The target was a bacterial DUF551 domain-containing protein.

Target sequence, whose residues carry no prefix: MTDWTNPTRKPRAYEPVTVQTEKGEEFHGLCWSKARGEFIEPISNSSAESVIGKITGWRYPDPEPDQTPAP

Starting antibody Fv, with heavy (H:) and light (L:) chains each numbered sequentially: VH: QVQLVQSGAEVKKPGASVKVSCKASGYNFTDSNFHWVRQAPGQGLEWMGTIYRDGGTTNYAQKFQGRVSMTRDTSTSTVYMELSSLRYEDTAVYYCARVEVTTIRTGGRGTFEYKAYWGQGTLVTVSS VL: QSVLTQPASVSGSPGQSITISCTGTSSDVGDLNYLSWYQQHPGKAPKLMIYEVSKRASGVSSRFSGSKSGNTASLTISGLQAEDEADYYCFSEVADTPSVFGGGTKLTVL

This is the structural model for those sequences.
Amino acid sequence: MTDWTNPTRKPRAYEPVTVQTEKGEEFHGLCWSKARGEFIEPISNSSAESVIGKITGWRYPDPEPDQTPAP
Amino acid sequence: QVQLVQSGAEVKKPGASVKVSCKASGYNFTDSNFHWVRQAPGQGLEWMGTIYRDGGTTNYAQKFQGRVSMTRDTSTSTVYMELSSLRYEDTAVYYCARVEVTTIRTGGRGTFEYKAYWGQGTLVTVSS
Amino acid sequence: QSVLTQPASVSGSPGQSITISCTGTSSDVGDLNYLSWYQQHPGKAPKLMIYEVSKRASGVSSRFSGSKSGNTASLTISGLQAEDEADYYCFSEVADTPSVFGGGTKLTVL
Repeated sequence: MTDWTNPTRKPRAYEPVTVQTEKGEEFHGLCWSKARGEFIEPISNSSAESVIGKITGWRYPDPEPDQTPAP
Repeated sequence: QVQLVQSGAEVKKPGASVKVSCKASGYNFTDSNFHWVRQAPGQGLEWMGTIYRDGGTTNYAQKFQGRVSMTRDTSTSTVYMELSSLRYEDTAVYYCARVEVTTIRTGGRGTFEYKAYWGQGTLVTVSS
Repeated sequence: QSVLTQPASVSGSPGQSITISCTGTSSDVGDLNYLSWYQQHPGKAPKLMIYEVSKRASGVSSRFSGSKSGNTASLTISGLQAEDEADYYCFSEVADTPSVFGGGTKLTVL
């Protein structure tokens, strides 16, 4: 069971978070942009919601054990 | 295949301007950011600025504010970097780098994959 | 402004592991949260090795790994090989802030 933080509360800026969309998908690696007042994909500088849809919750990721990199 | 082909080497005098082009082949030109990065002889990499995919907005290193202009032409899939008021210390190889971000979805989870492609470099020599 | 500090050089013998450090400032802008590592052989354009601190770029050997602790990111190369001899740069690129390269580290394989 994962407790999601309501987007009315903001994470620390430019720190990676996991978000949940209204479709129930989870996305990792997005951050809050203090300058834009929105979640962004920080490398492309794109609005996160323009890429993945409406964000309904966020959380800091759990501390990761040493895992293999993404495929 | 993604390839970046830059314009040829240039010799300029102090005080002149140079405009380097970077033509991207392949697809998704409008879905990419482009960095301009230079490297003086025997020196490290120096970021000059980025032109972003969304709206073609730019972000320049403070060192180059007022002397650099980065533009793009989507009809020819080309980005440009223009550096004015050239000095001897501007002698360097100038690279364009294309950054592509792809959304990866697996079983209701998503992440972002980043790929970087570099042009061959353009030597600009500032000499009197 | 953000500054990324790397050692000027490191060396190791074939088969050993080495670590290259990249230390940021005590900035609130999170300049190590989306850190990349680039490899550059002489006369060649840089090649992306690691992005987002610890994710390997496509086609990069599992001998390369990245991590972060506090205000220092690290690139670790295990099973050192002659072709690993190159210059290595950390690069911070967080949107809304200026990007910056570290000063570079020359890796020598003895």

All structures and binding effects here are model predictions, and none was measured experimentally.

Swapped into the starting design, H:D54N+H:G110K+H:F112N severely impaired predicted binding. No reliable pose emerged, leaving only the old contacts to reason from. In CDR-H3, H:G110 had made backbone hydrogen bonds with E26 and H28, while H:F112 had packed against F27, L30, E41 and I52. Crowding the glycine position or losing the aromatic ring could each have been costly, and H:D54 in CDR-H2 had also bonded to S46.

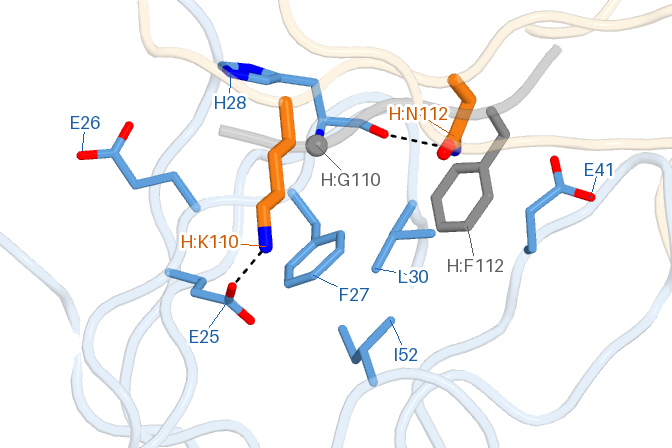
H:F112N and H:G110K near E26, F27, H28, L30, E41 and I52, with old side chains gray, new ones orange and target residues blue. In every panel, a dashed line is a polar contact in that particular model; the text follows the consensus of the predictions, so the two can differ.

For H:R105M+H:Y114K, the computed verdict was a gain, and this variant became the parent. In CDR-H3, H:M105 gave up arginine's salt bridge to E25 but packed against both E25 and F27, while H:K114 touched I43 as the tyrosine had. Methionine's flexible, nonpolar chain may have suited the F27 ring, though either mutation could have supplied the benefit.

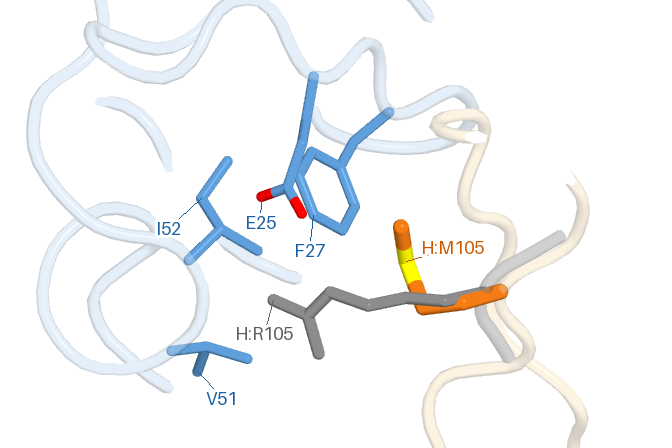
H:R105M with E25, F27, V51 and I52.

H:G110L+L:G30I was flagged as probably much looser than the parent. H:L110 kept the backbone bond to H28 but lost the one to E26. Its side chain settled on F27, which H:T103 and H:M105 no longer reached, suggesting that it had displaced its neighbours. In CDR-L1, a faint touch on Y14 disappeared with L:G30I.

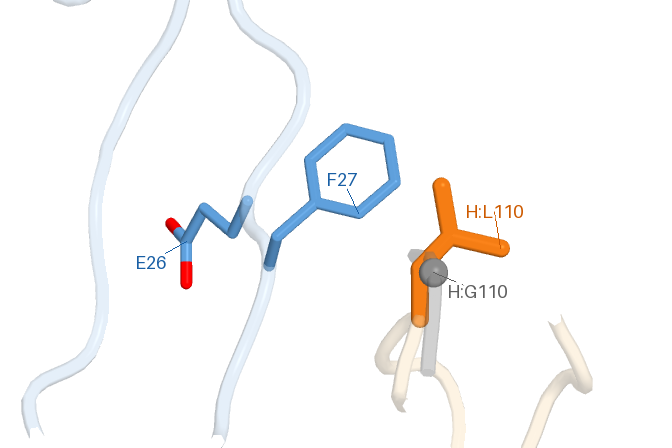
H:G110L with E26 and F27.

With H:V99L+H:T103D+L:N33D, predicted engagement faded sharply, and the complex could not be modelled with confidence. H:V99 had only grazed I43, H:T103 had packed on F27, and L:N33 had bonded to the Y14 backbone and rested on P16. Adding negative charges near the acidic E15 and E25 was one plausible cost.

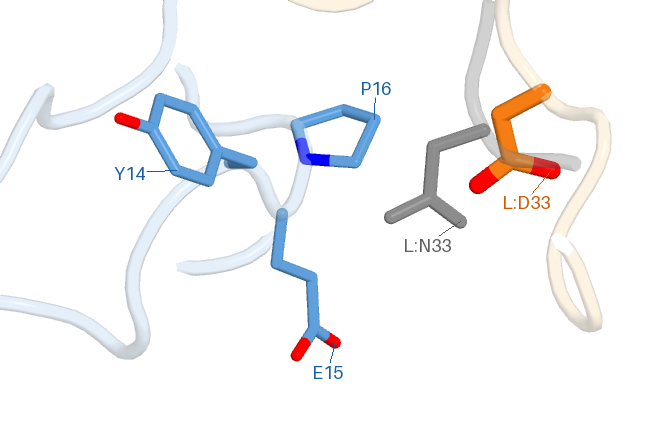
L:N33D with Y14, E15 and P16.

Next came H:V101S+L:L32F, which raised predicted affinity and was carried forward. Valine in CDR-H3 had simply packed against E41, I43 and S44, whereas H:S101 hydrogen-bonded to E41 and kept the other contacts. A small hydroxyl is a natural partner for a carboxylate. L:F32 in CDR-L1 made no stable target contact in this model, though its contribution could not be separated from the serine's.

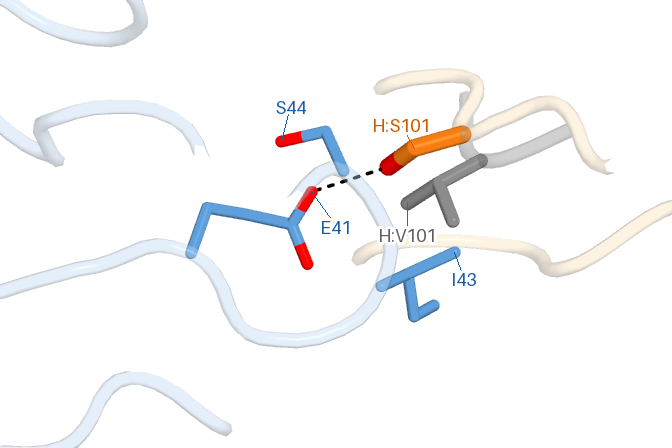
H:V101S with E41, I43 and S44.

Introducing H:Y52Q+H:V99F+L:Y34M left predicted binding about the same, so the parent stayed. H:Q52 replaced packing on N45 with a hydrogen bond, and H:F99 still hardly reached I43. L:M34 covered P42 and I43, where tyrosine had spanned Y14, P16, C31 and P42. Bonds from H:N33 to I43 and from H:D54 to S46 vanished, so gains and losses may have cancelled.

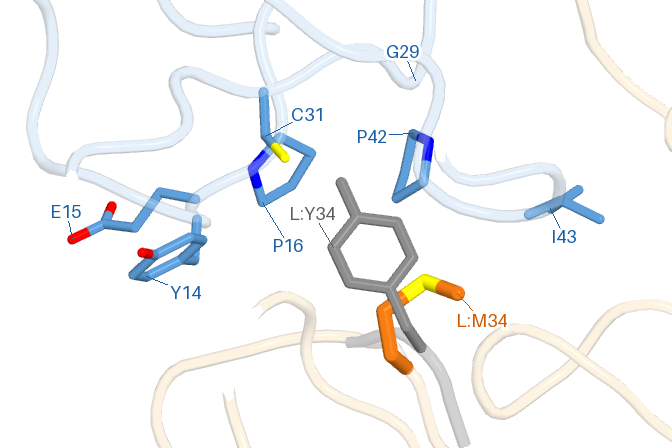
L:Y34M with Y14, P16, C31, P42 and I43.

The computed verdict on H:G110M+L:Y34H+L:D96S was a heavy loss, with no dependable pose. The variant altered the glycine beside E26 and H28, shrank the ring lying across Y14 and P42, and removed the CDR-L3 aspartate that bonded to Y14, S33 and A35. Disturbing both chains' footholds together may have been too much.

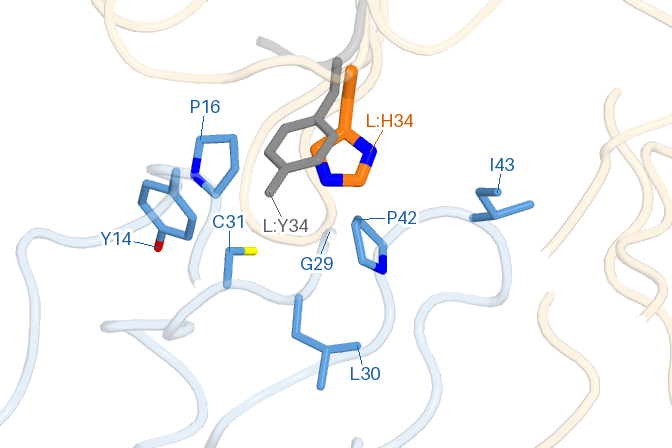
L:Y34H laid onto the parent's pose, with Y14, P16, C31 and P42.

H:G110T+L:A95P came out as probably indistinguishable from the parent and was not kept. Like leucine, H:T110 lost the E26 backbone bond and took over F27 from H:T103 and H:M105. In CDR-L3, however, L:P95 packed against Y14, I40 and P42, where alanine had only brushed I40 and N45. Better light-chain packing may have offset a heavy-chain cost.

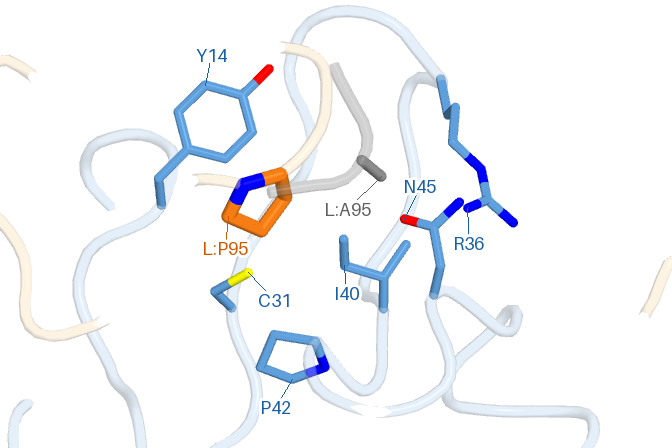
L:A95P with Y14, I40, P42 and N45.

In H:G108R+H:R109T+L:A95P, predicted engagement intensified, making this the new parent. L:P95 again packed on Y14 and I40, now with H:G110 intact, and H:R108 preserved the backbone bond to E26. H:T109 gave up arginine's salt bridge to E26 and hydrogen bond to H28, but also removed a positive charge from beside R59. Relieved repulsion and the proline's snug, rigid ring were both plausible contributors.

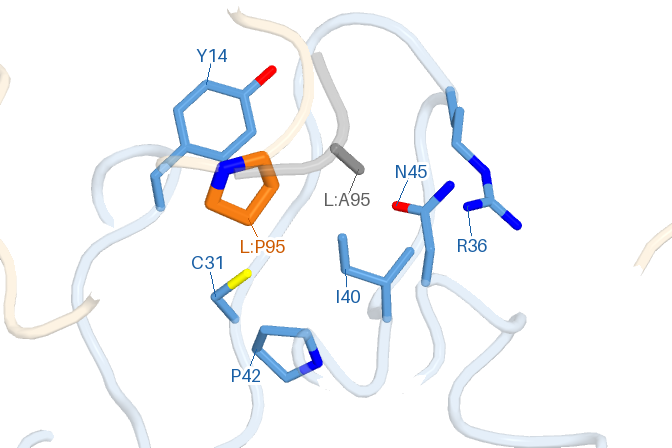
L:A95P with Y14, C31, I40 and P42.

After H:T111L+L:N33Y, predicted affinity was neither clearly raised nor lowered, and the parent was retained. H:L111 largely lost threonine's packing on H28. L:Y33 reached E15 as well as P16, but L:F32, which touched E15 in the parent's model, no longer did. The larger ring seemed mainly to redistribute contact.

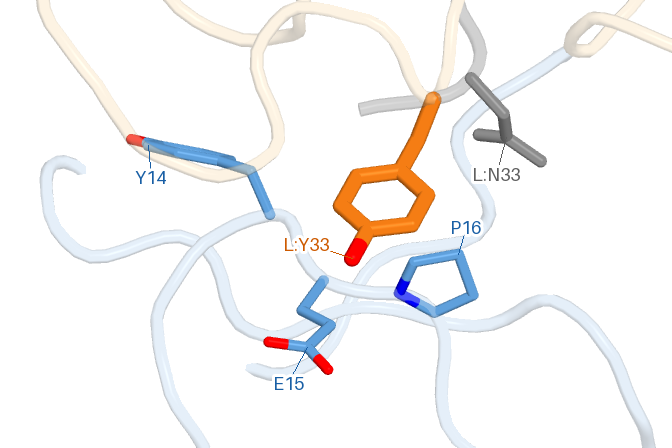
L:N33Y with Y14, E15 and P16.

Placed in the parent, H:D54L+H:S101F+H:G110S greatly weakened predicted binding and yielded no trustworthy pose. Leucine could not reproduce the bond to S46, nor phenylalanine the bond to E41. A bulky ring may also have crowded I43 and S44, and the simultaneous loss of H:G110 prevented blaming any single mutation.

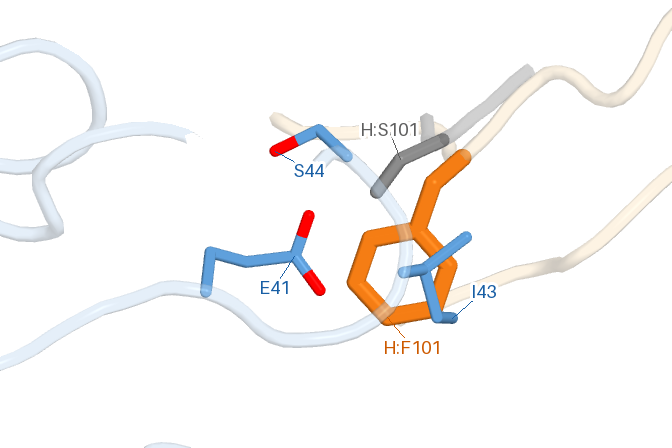
H:S101F laid onto the parent's pose, with E41, I43 and S44.

For H:G110D+H:T111S, the computed verdict was a loss. H:D110 kept the backbone bonds to E26 and H28, yet its side chain lay on F27, and H:M105 lost E25 and F27. H:S111 scarcely touched H28. New contacts from H:T109 to E26 and F27 evidently did not compensate, and a carboxylate near E26 may have added repulsion.

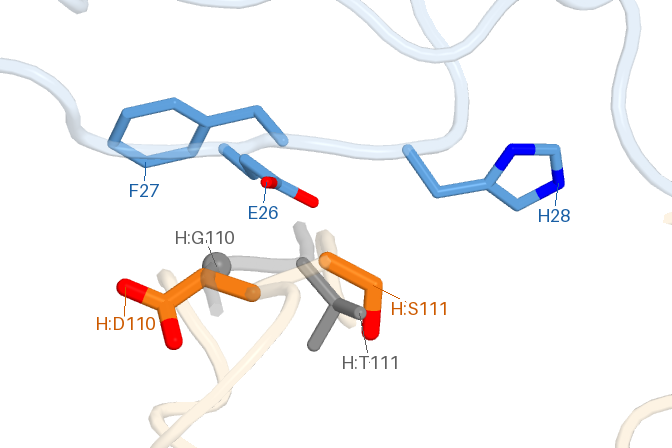
H:G110D and H:T111S with E26, F27 and H28.

H:T103E+L:P95M was judged probably looser than the parent. H:E103 still packed on F27, and L:M95 added P42 to its contacts with Y14 and I40, while the H:D54 bond to S46 and the packing of L:Y51 on I43 disappeared. The contacts gave no clear explanation, though extra negative charge or lost proline rigidity could have mattered.

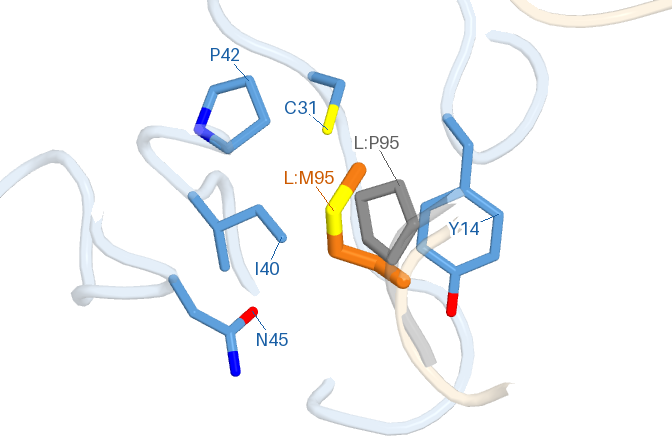
L:P95M with Y14, I40 and P42.

With H:F112L+L:F32M, modelled engagement fell steeply. H:L112 touched only E41, abandoning F27, L30 and I52, and L:M32 kept Y14 but lost E15. Leucine is hydrophobic too, so the lost packing suggested that this patch needed the reach and flat face of phenylalanine, although the light-chain mutation may have shared the blame.

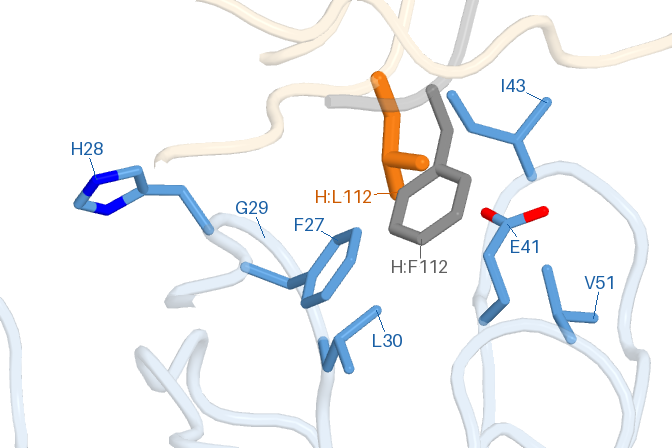
H:F112L with F27, L30, E41 and V51.

Relative to the parent, H:G110T+L:D96G lowered predicted affinity. H:T110 kept its backbone bonds this time, but again occupied F27 as H:M105 lost its hold. L:G96 had no side chain to replace aspartate's hydrogen bonds to Y14 and S33 or its packing on Y14 and A35. Since H:G110T had appeared in a neutral variant, losing the aspartate was a reasonable suspect.

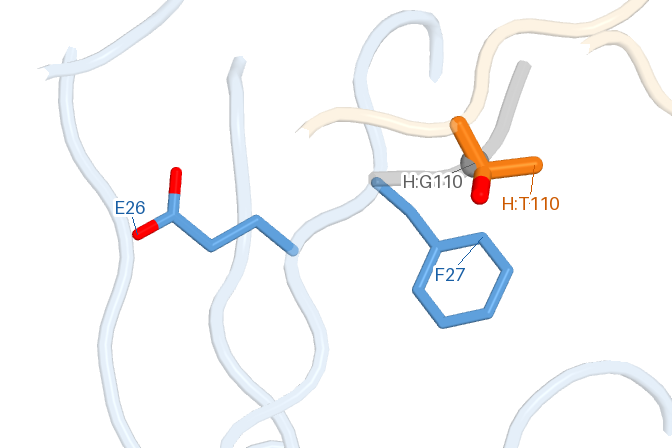
H:G110T with E26 and F27.

Swapped into the parent, H:N33V+L:Y34T badly impaired predicted binding. In CDR-H1, H:V33 touched S44 but lacked the amide that had bonded to the I43 and S44 backbone. L:T34 retained P42 but lost tyrosine's packing and hydrogen bond at Y14. Both short, branched replacements probably reached too little of the target.

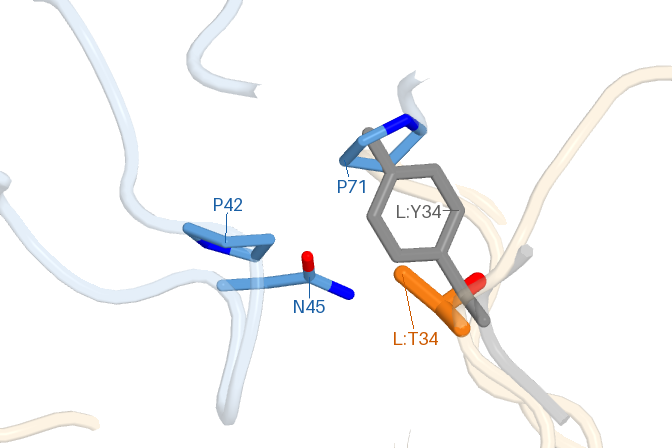
L:Y34T with P42, N45 and P71, the old binder laid onto the new pose.

The computed verdict on H:N33D+L:N33A+L:Y51I was a loss. H:D33 lost the backbone bonds to I43 and S44, plausibly because aspartate resembles asparagine in shape but cannot donate a side-chain hydrogen bond. L:A33 hardly reached P16, and the framework residue L:I51 gave up tyrosine's contact with I43.

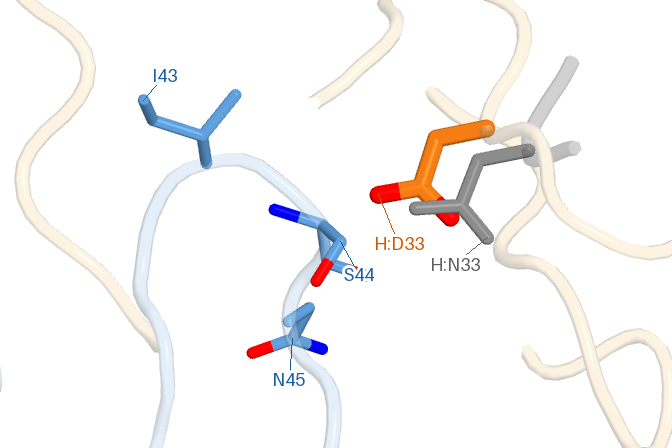
H:N33D with I43, S44 and N45.

H:Y52T+H:R108P was flagged as probably no tighter or looser than the parent, which stayed. H:T52 withdrew almost entirely from N45, and the H:D54 bond to S46 was lost. H:P108 kept the backbone bond to E26, as glycine and arginine had, suggesting that the main chain mattered more than the side chain there.

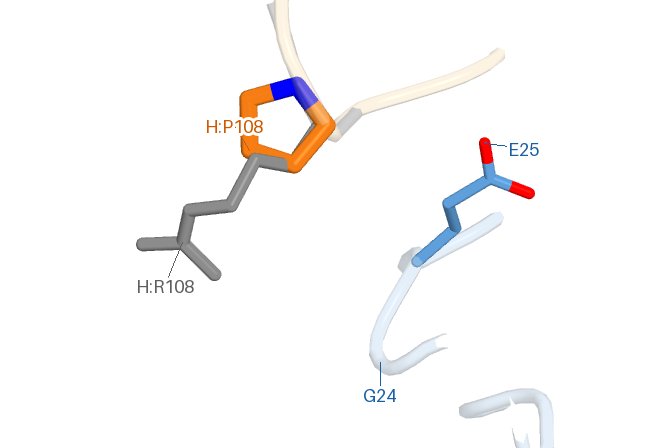
H:R108P with G24 and E25.

The best design was therefore H:V101S+H:R105M+H:G108R+H:R109T+H:Y114K+L:L32F+L:A95P, which had a confidently modelled interface and was predicted to bind far better than the start.

Final sequence: VH: QVQLVQSGAEVKKPGASVKVSCKASGYNFTDSNFHWVRQAPGQGLEWMGTIYRDGGTTNYAQKFQGRVSMTRDTSTSTVYMELSSLRYEDTAVYYCARVESTTIMTGRTGTFEKKAYWGQGTLVTVSS VL: QSVLTQPASVSGSPGQSITISCTGTSSDVGDFNYLSWYQQHPGKAPKLMIYEVSKRASGVSSRFSGSKSGNTASLTISGLQAEDEADYYCFSEVPDTPSVFGGGTKLTVL

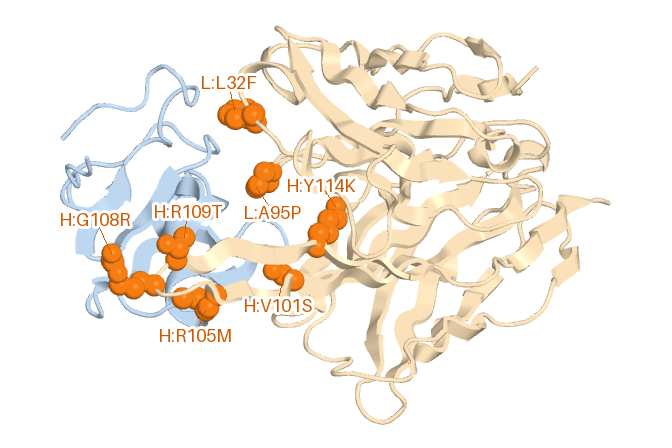
The whole final complex, with the target pale blue, the binder pale orange and side chains that differ from the start as orange spheres.

Because mutations always came in groups, the preferences of single positions remained inferences. Along E25 to H28, the predictions favored backbone pairing through H:108 and a glycine at H:110, leaving F27 available to H:T103 and H:M105. They favored an aromatic H:F112 across F27, L30 and I52, a small hydroxyl at H:101 for E41, and the H:N33 amide for the I43 and S44 backbone. Around Y14, they favored proline at L:95, the hydrogen-bonding L:D96, and a long side chain at L:34, where tyrosine was kept and methionine appeared tolerable.

The predictions were more forgiving at H:52 and H:108, and neither the H:D54 bond to S46 nor the original salt bridges to E25 and E26 appeared essential. They argued against adding a side chain at H:110, shrinking H:F112, removing the donor at H:33, or placing new acidic residues near this target's glutamates.